A ranked series of minibinder variants against a bacterial nucleotidyl transferase domain protein

The starting design was a 92-residue minibinder that laid its third and fourth helices, and the loop between them, against a bacterial polymerase nucleotidyl transferase domain-containing protein.

Target sequence (possibly a single domain of the protein): MNHAILSPHRLQTLLKDFLARHGEEYHLLALGYFGSYARGEATPDSDVDVVFKTDKPDLFVTAMMKQDIEAMLNRPVDVVRLRDKMNPGLKSRIEQEAIYV

Starting design: GEEEAMRKIIEAVRAARRGKISPREAYRLILENATKLRKALIAAGRPSHIIEMATNMEKAVAKLYGEGRFGVASLDFLDEIEDVVDEIDELL

Computed backbone of the complex, before any changes:
Amino acid sequence: MNHAILSPHRLQTLLKDFLARHGEEYHLLALGYFGSYARGEATPDSDVDVVFKTDKPDLFVTAMMKQDIEAMLNRPVDVVRLRDKMNPGLKSRIEQEAIYV
Amino acid sequence: GEEEAMRKIIEAVRAARRGKISPREAYRLILENATKLRKALIAAGRPSHIIEMATNMEKAVAKLYGEGRFGVASLDFLDEIEDVVDEIDELL
């Protein structure tokens, strides 16, 4: 079976459910997506670019959350923490593109 | 020791950022030196919260290295690794 088609609406719904169910566990202040899914350019082969904000950053918690979201979406996910000190180009892209749930 | 392990992690992050080594090679070097850092901090009797910072970094790097996928987010994560090492260094 090929992967189920992931629409932007389904992506929003699944991330919203994830935030509601697991947001406290992962200390999430915000959760969203950016990149090709946010620009309406995603293909079946596209990774999902996820952005989040937290007041309790932890590298291992981030790595575990990435795996959980990959399992939920059944496709590769890139996870980025939005923060003041980060690559300015990436930060600007997220600020322009991100759709928060 | 502690300082050598931290320096090698920072060097790997910066080398990958500049394109001198692949992200996969950077993660391999970081994992190797994160293990050394944790062991050095323990041997020096450092506070448990500092050892925990290094351990959590080591676990995260091990997990991502094991997945073997290296894209834009993996480069961004290297910047977070550098920040953790800088924080450990400041606390020592």
């Amino acid at each position: 079976m090929n992967h189920a088609i992931l629409s932007p609406h389904r992506l929003q719904t699944l991330l919203k459910d994830f935030l509601a169910r697991h947001g406290e566990e992962y200390h999430l202040l915000a959760l969203g997506y950016f990149g090709s899914y946010a620009r309406g350019e995603a293909t079946p082969d596209s990774d999902v670019d996820v952005v989040f904000k937290t007041d309790k950053p932890d590298l291992f918690v981030t790595a575990m959350m990435k795996q959980d979201i990959e399992a939920m979406l059944n496709r590769p996910v890139d996870v980025v923490r939005l923060r003041d000190k980060m690559n300015p180009g990436l930060k600007s892209r997220i600020e322009q593109e991100a759709i928060y749930v | 020791g502690e300082e050598e392990a931290m320096r090698k992690i920072i060097e790997a992050v910066r080398a990958a950022r500049r394109g001198k080594i692949s992200p996969r090679e950077a993660y391999r070097l970081i994992l190797e030196n994160a293990t050394k850092l944790r062991k050095a901090l323990i041997a020096a009797g450092r506070p448990s919260h500092i050892i925990e910072m290094a351990t959590n970094m080591e676990k995260a790097v091990a997990k991502l290295y094991g997945e073997g996928r290296f894209g834009v987010a993996s480069l961004d994560f290297l910047d977070e690794i550098e920040d953790v090492v800088d924080e450990i260094d400041e606390l020592l």

All structures were computed, and the effect of each mutation was inferred from the modelled interface rather than measured.

The centre of the interface was hydrophobic. Binder residues M57, A60, F77 and V84 gathered around target L59, while binder K59, A60 and K63 lay against target F60. Charged pairs bordered this patch. In helix 3, binder E67 met target K66, and from the loop, binder R69 reached target D47 and D78. Along helix 4, the binder's D76, E80 and D83 faced a basic stretch formed by the target's R81, R83 and K85.

Each candidate was made from the template, meaning the best design up to that point. Below, target residues are always labelled as such, and all others belong to the binder.

1. D83Y gave a poorer predicted binder than the starting design. The aspartate in helix 4 had formed a salt bridge with target K85, whereas the tyrosine found no lasting partner. A negative charge probably suited this basic edge better than an aromatic ring, and the starting design remained the template.

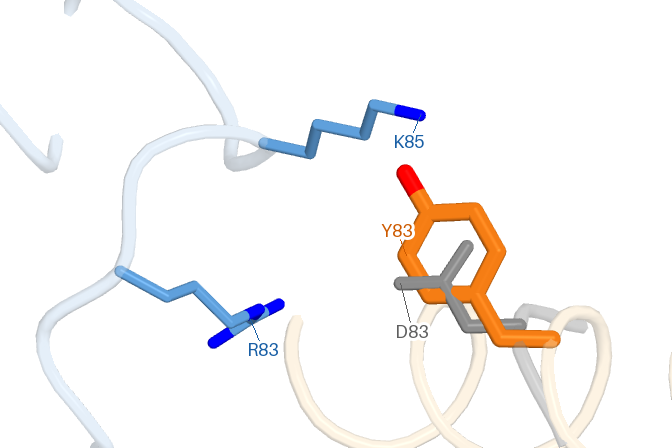
D83Y near target R83 and K85, with the old side chain in gray, the new one in orange and target residues in blue. Throughout, dashed lines are the polar contacts of just the one model drawn; the description keeps to bonds found in a majority of the models.

2. E80K+D83L brought a large predicted loss. E80 had rested against target L59 and formed salt bridges with target R81 and R83, while D83 had paired with target K85. The candidate could not be placed reliably, so its new contacts were unknown. Removing two acids and adding a lysine opposite basic residues plausibly turned attraction into repulsion.

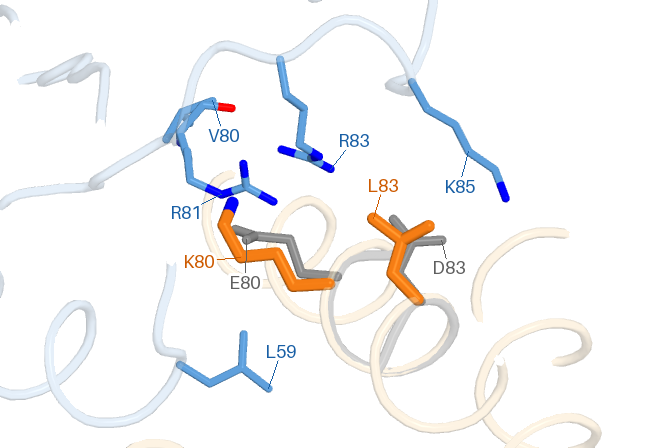
E80K+D83L, superimposed on the template's pose, with target L59, R81, R83 and K85.

3. N56Y+D76F was predicted to be strongly deleterious. N56 in helix 3 had made a hydrogen bond to target D58, and D76 in helix 4 had paired with target R83 while touching target L90. No trustworthy binding arrangement emerged with the two aromatic residues. Either lost polar contacts or added bulk could have been responsible, at either position.

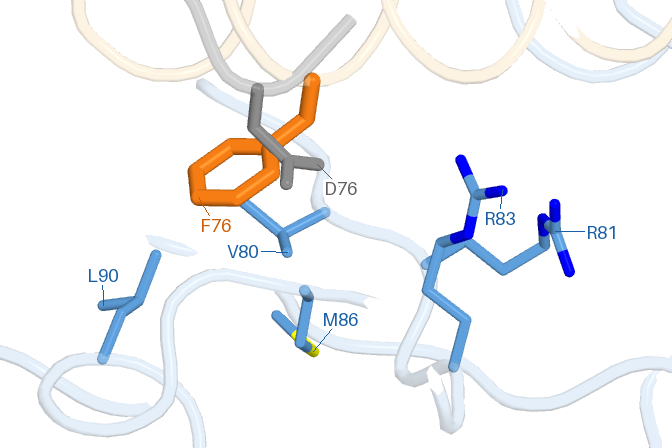
D76F among target R81, R83, M86 and L90.

4. With K59I+R69V, predicted affinity decreased sharply. Isoleucine preserved the lysine's contact with target F60, but valine in the loop kept neither the arginine's salt bridges to target D47 and D78 nor its contact with target P76. M57 also parted from target L59. Leaving the acidic pair without a positive partner seemed the likelier cause, although the mutations were not separated.

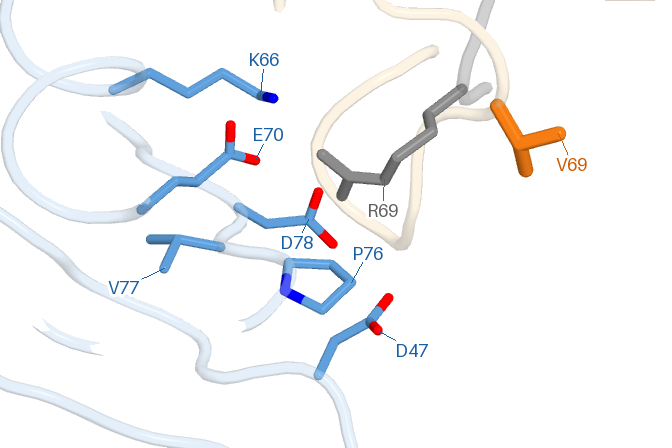
R69V with target D47, K66, P76 and D78.

5. A60G+K63I produced a large predicted gain. In helix 3, isoleucine covered target F60, A63 and Q67 as the lysine had, without the hydrogen bond to target Q67. Alanine had sat against target L59 and F60, which glycine only grazed. Elsewhere, N56 settled against target D58, and R69 lost its bridge to target D78. A nonpolar side chain may have suited this largely hydrophobic surface better, and removing a methyl group may have eased the fit of the helix. Neither could be credited alone, and both entered the template.

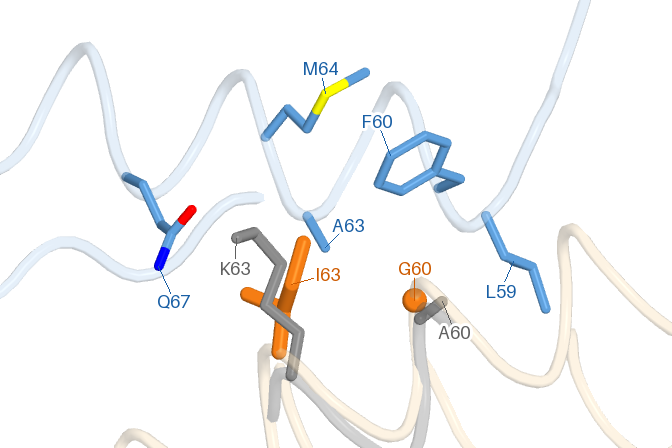
A60G+K63I facing target L59, F60, A63 and Q67.

6. L64F+F77P was predicted to destabilize the complex severely. Leucine had touched target K66, and F64 additionally reached target L59 and A63. However, F77 had lain against target L59 and T62, and proline scarcely reached the former. Contacts of N56, M57 and V72 with target F60, L59 and L90, respectively, also disappeared, although I81 gained one with target L59. Proline lacks a backbone amide hydrogen and may have distorted helix 4 as well as leaving a gap.

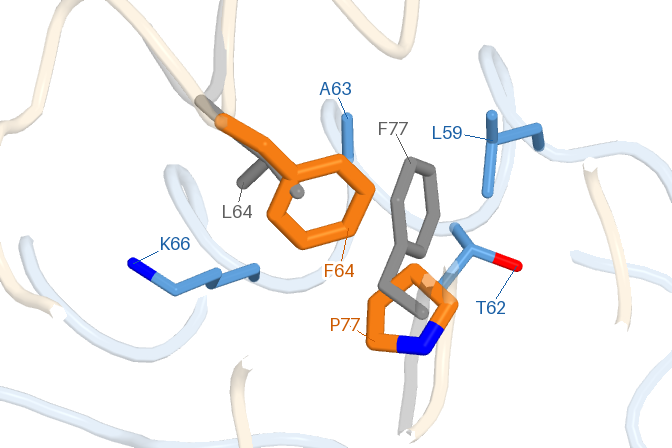
L64F+F77P beside target L59, T62, A63 and K66.

7. K59W+E67Y made a much poorer predicted binder. Tryptophan stayed on target F60, as lysine had. E67 had offered a salt bridge to target K66 and a hydrogen bond to target Q67; tyrosine instead lay along both and hydrogen-bonded to target E70. These contacts did not readily explain so large a loss, though two big rings may have been hard to accommodate on helix 3.

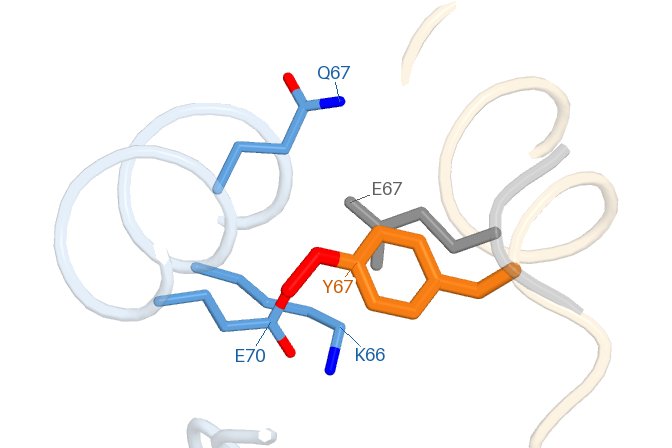
E67Y alongside target K66, Q67 and E70.

8. M57G alone caused a large predicted loss. Methionine had formed part of the cluster around target L59, and with glycine the binder's position on the target became uncertain. Glycine removes the hydrophobic side chain and makes the backbone more flexible, so the loss may have reflected weaker support for helix 3 as much as a missing contact.

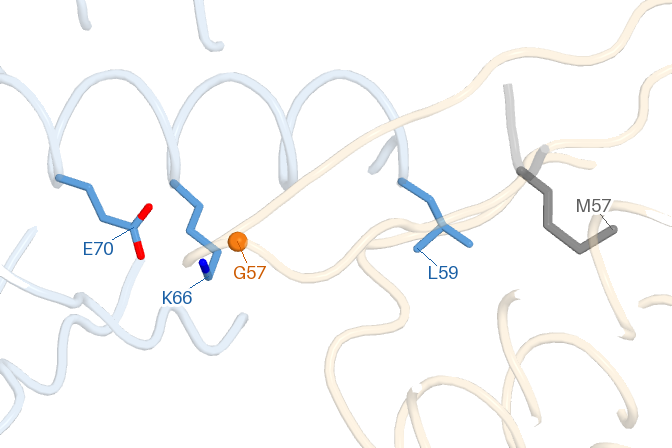
M57G, superimposed on the template's pose, with target L59, K66 and E70.

9. Predicted affinity decreased steeply with A73I+F77L. Alanine had fitted against target D78, but isoleucine made no consistent contact, and leucine only skimmed target L59 and T62, where phenylalanine had been seated. V72 shifted from target L90 to target P76 and D78, and I81 gained contact with target L59 as M57 lost it. The pattern suggested that helix 4 had moved in response to more bulk at one position, less at the other, or both.

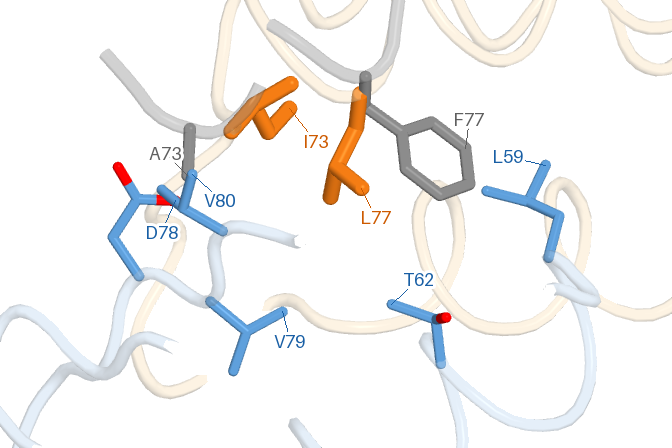
A73I+F77L with target L59, T62, D78 and V79.

10. K59T+A73S was predicted to be deleterious. Threonine retained the contact with target F60, and serine remained against target D78 while adding a hydrogen bond to it. The contacts therefore did not account for the result. One possibility was that both new residues favor helices less than those they replaced.

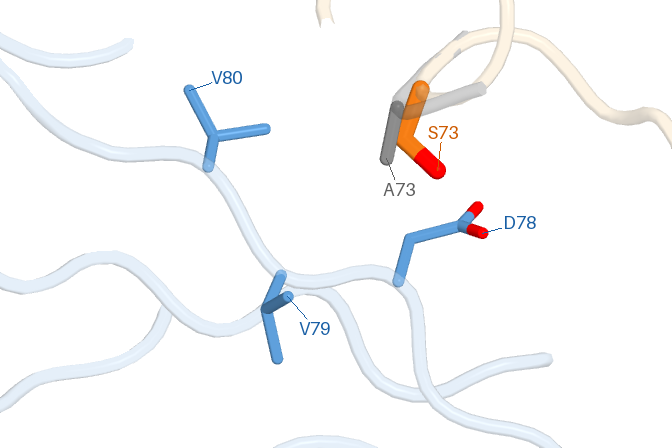
A73S next to target D78, V79 and V80.

11. G71T yielded a better predicted binder. The loop glycine had made no stable contact, whereas threonine leaned against target D78 and hydrogen-bonded to it. R69 also recovered its salt bridge with target D78. Better anchoring of the loop to this strand apparently outweighed the loss of the bridge from E80 to target R83 and of packing between D83 and target K85. T71 joined G60 and I63 in the template.

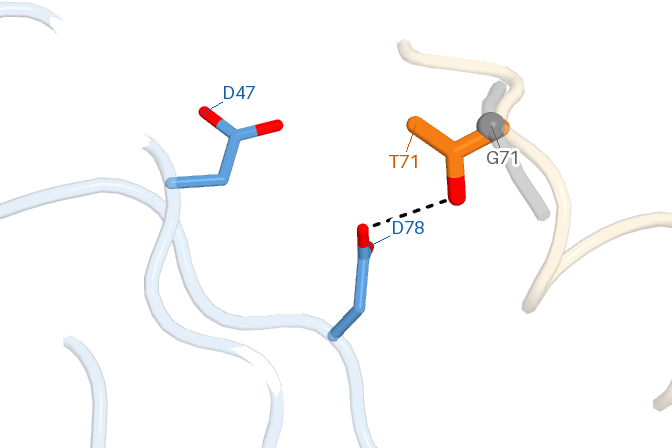
G71T near target D47 and D78.

12. R69Q+F77S was predicted to destabilize the complex greatly. Glutamine gave up the salt bridges to target D47 and D78 and merely brushed target K66, E70 and P76. Serine replaced none of the ring's contacts with target L59 and T62. In helix 3, N56, M57 and L64 lost their packing against target F60, L59 and K66, respectively. Both a charged anchor and part of the hydrophobic centre had gone, and their shares of the loss could not be separated.

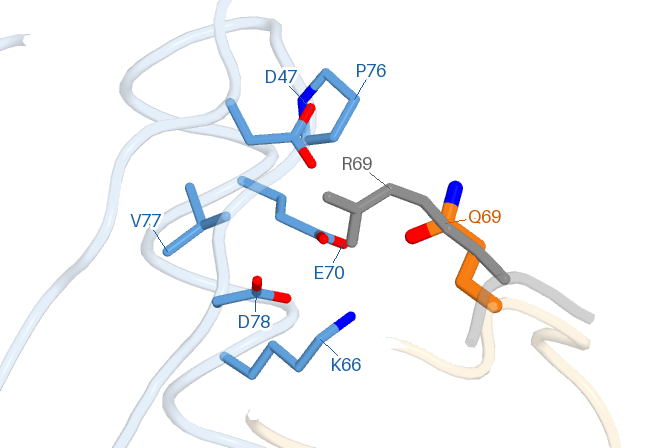
R69Q among target D47, K66, E70, P76 and D78.

13. With V72E+I81V, predicted affinity increased. Position 72 exchanged a nonpolar contact with target L90 for a salt bridge with target R93. Valine at 81, although smaller, nestled against target L59, which isoleucine had hardly reached, and E80 regained its bridge to target R83. The gain could have come from extending the acidic face of helix 4, from a closer central fit, or from both. The two mutations were carried into the template.

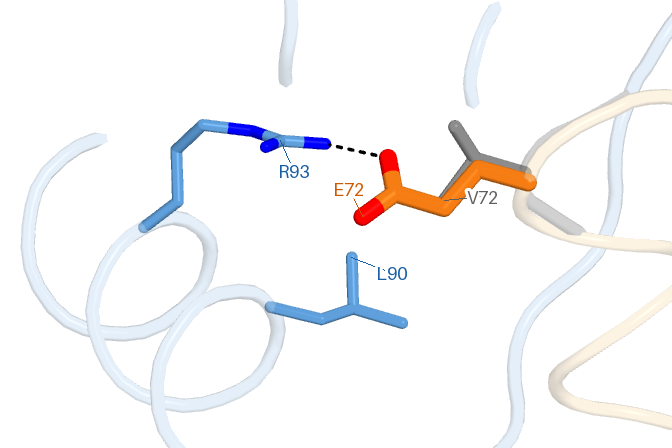
V72E beside target L90 and R93.

14. E67Q+R69K was predicted to be neutral. Glutamate had paired with target K66 and hydrogen-bonded to target Q67, but lay near the like charge of target E70; glutamine hydrogen-bonded to target K66 and E70. Lysine at 69 kept only the salt bridge to target D47. Set against the candidates carrying valine or glutamine there, this suggested that positive charge mattered more than arginine itself. The template was unchanged.

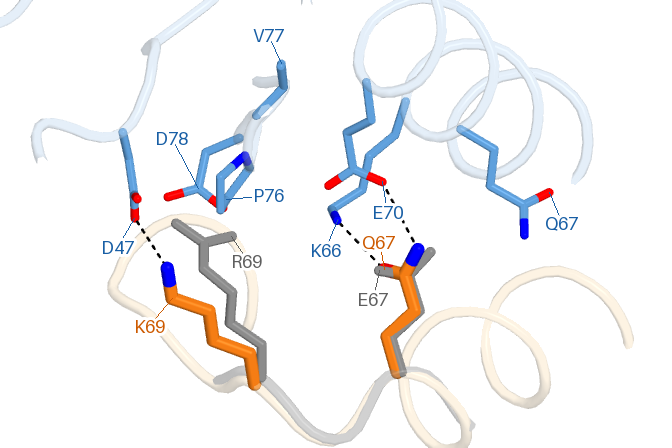
E67Q+R69K with target D47, K66, Q67, E70 and D78.

15. E67Q by itself left predicted affinity about the same and was not adopted. Glutamine again replaced the salt bridge with hydrogen bonds to target K66 and E70. Between these opposite charges, lost attraction may have been balanced by relief from repulsion. Comparison with the previous candidate implied that R69K had also made little difference.

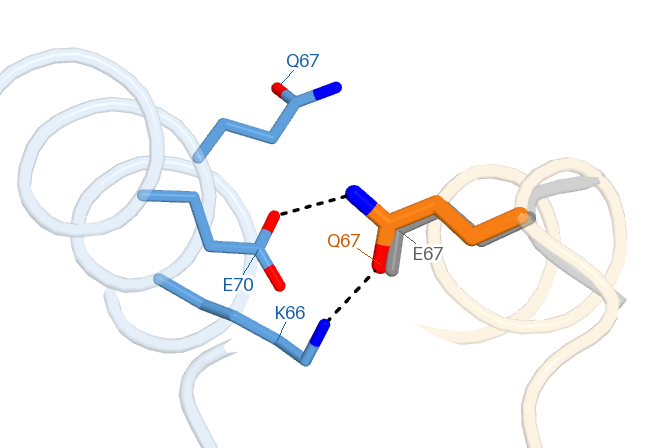
E67Q facing target K66, Q67 and E70.

16. G60Y+E67W led to a large predicted loss. Tyrosine pressed against target T62 and A63, in a region that glycine had only grazed. Tryptophan lost the polar contacts to target K66 and Q67 and made just a glancing one with target E70. N56 came away from target D58 and I63 from target F60, although E72 gained contact with target L90. A ring at position 60 may have wedged helix 3 outward, but the tryptophan could also have contributed.

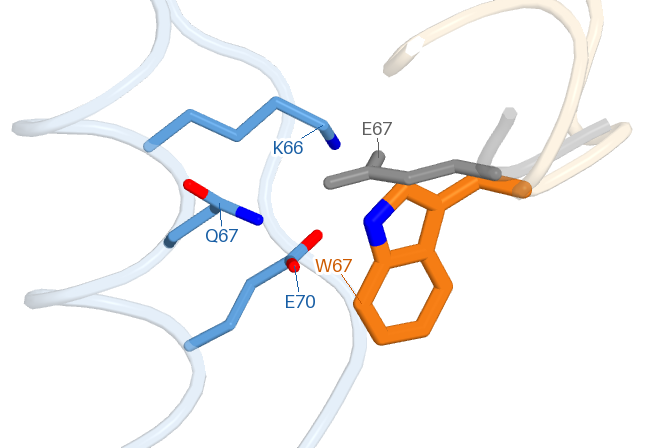
E67W near target K66, Q67 and E70.

17. E67K+V84M brought neither a predicted gain nor a loss, and the template was retained. Reversing the charge at 67 moved its salt bridge from target K66 to target E70, consistent with a site that offered a partner for either sign. Methionine touched target L59 as V84 had, while V81 lost that contact and D83 gained packing against target K85.

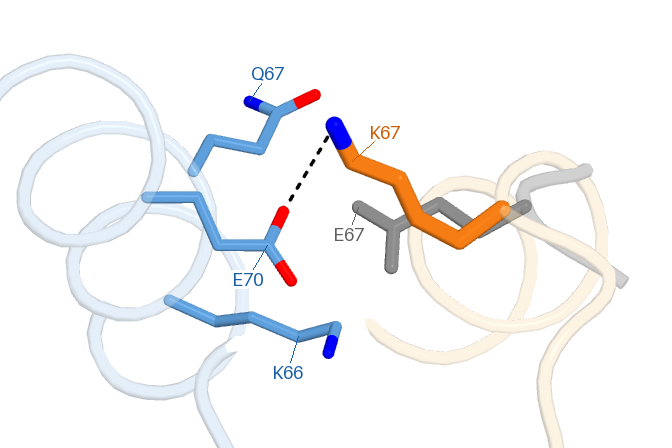
E67K alongside target K66, Q67 and E70.

18. E72P+D76H was predicted to be highly deleterious. Proline abolished the salt bridge to target R93, and histidine lay against target N87 and L90 without the aspartate's bridge to target R83. The bridges from E80 to target R83 and from D83 to target K85 were lost too. Weaker charge pairing along helix 4 was a likely explanation, possibly compounded by proline's restricted backbone.

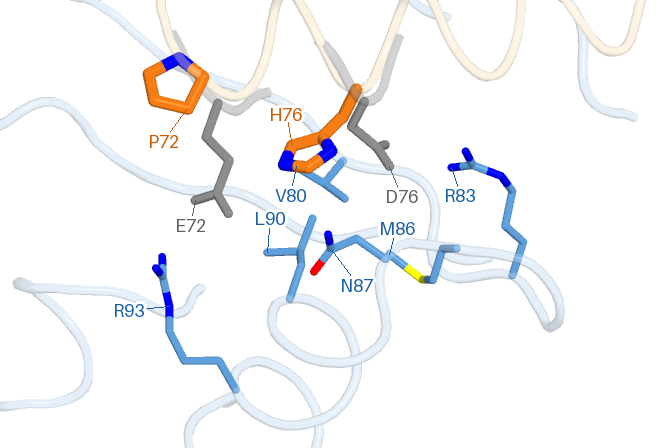
E72P+D76H with target R83, N87, L90 and R93.

19. M57I+E90R was an essentially equivalent predicted binder and did not replace the template. Isoleucine made only marginal contact with target L59, where methionine had rested, and N56 lost its packing against target D58. Position 90 engaged the target neither before nor after. The contrast with M57G suggested that a substantial hydrophobic side chain at 57 mattered more than close contact with target L59.

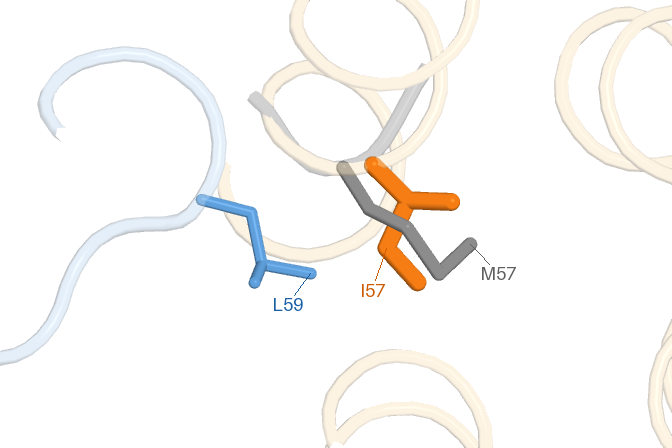
M57I next to target L59.

The best design overall was candidate 13, which carried A60G+K63I+G71T+V72E+I81V. It was a far better predicted binder than the starting design, and its interface was modelled with confidence.

Final design: GEEEAMRKIIEAVRAARRGKISPREAYRLILENATKLRKALIAAGRPSHIIEMATNMEKGVAILYGEGRFTEASLDFLDEVEDVVDEIDELL

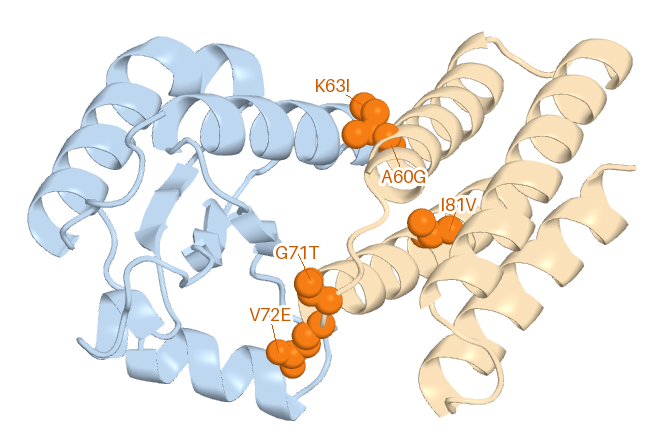
The whole final complex, with the target in pale blue, the binder in pale orange and the side chains that differ from the start as orange spheres.

Taken together, the predictions favored a binder that covered target L59 and F60 with a closely fitted nonpolar surface. This meant phenylalanine at 77, methionine or isoleucine at 57, and aliphatic side chains such as valine at 81 and 84. Glycine at 60 together with isoleucine at 63 gave the largest predicted gain, and nearby N56 supplied a hydrogen bond to target D58. Every candidate that replaced F77 fared far worse, although each carried a second mutation.

Around that centre, the predictions favored complementary polar groups. The loop was best served by a positive residue at 69, either arginine or lysine, opposite target D47, and by threonine at 71 to engage target D78, with a small alanine kept at 73. Helix 4 did best with acids at 72, 76, 80 and 83, facing the basic surface of target R81, R83, K85 and R93. Position 67 was more permissive and accepted glutamate, glutamine or lysine.

The predictions argued against removing the acids that met this basic surface, neutralizing position 69, placing glycine at 57, introducing proline into helix 4 or adding aromatic rings to the binding face of helix 3. Among these, only D83Y and M57G were examined alone, so the remaining cautions were inferred from paired mutations.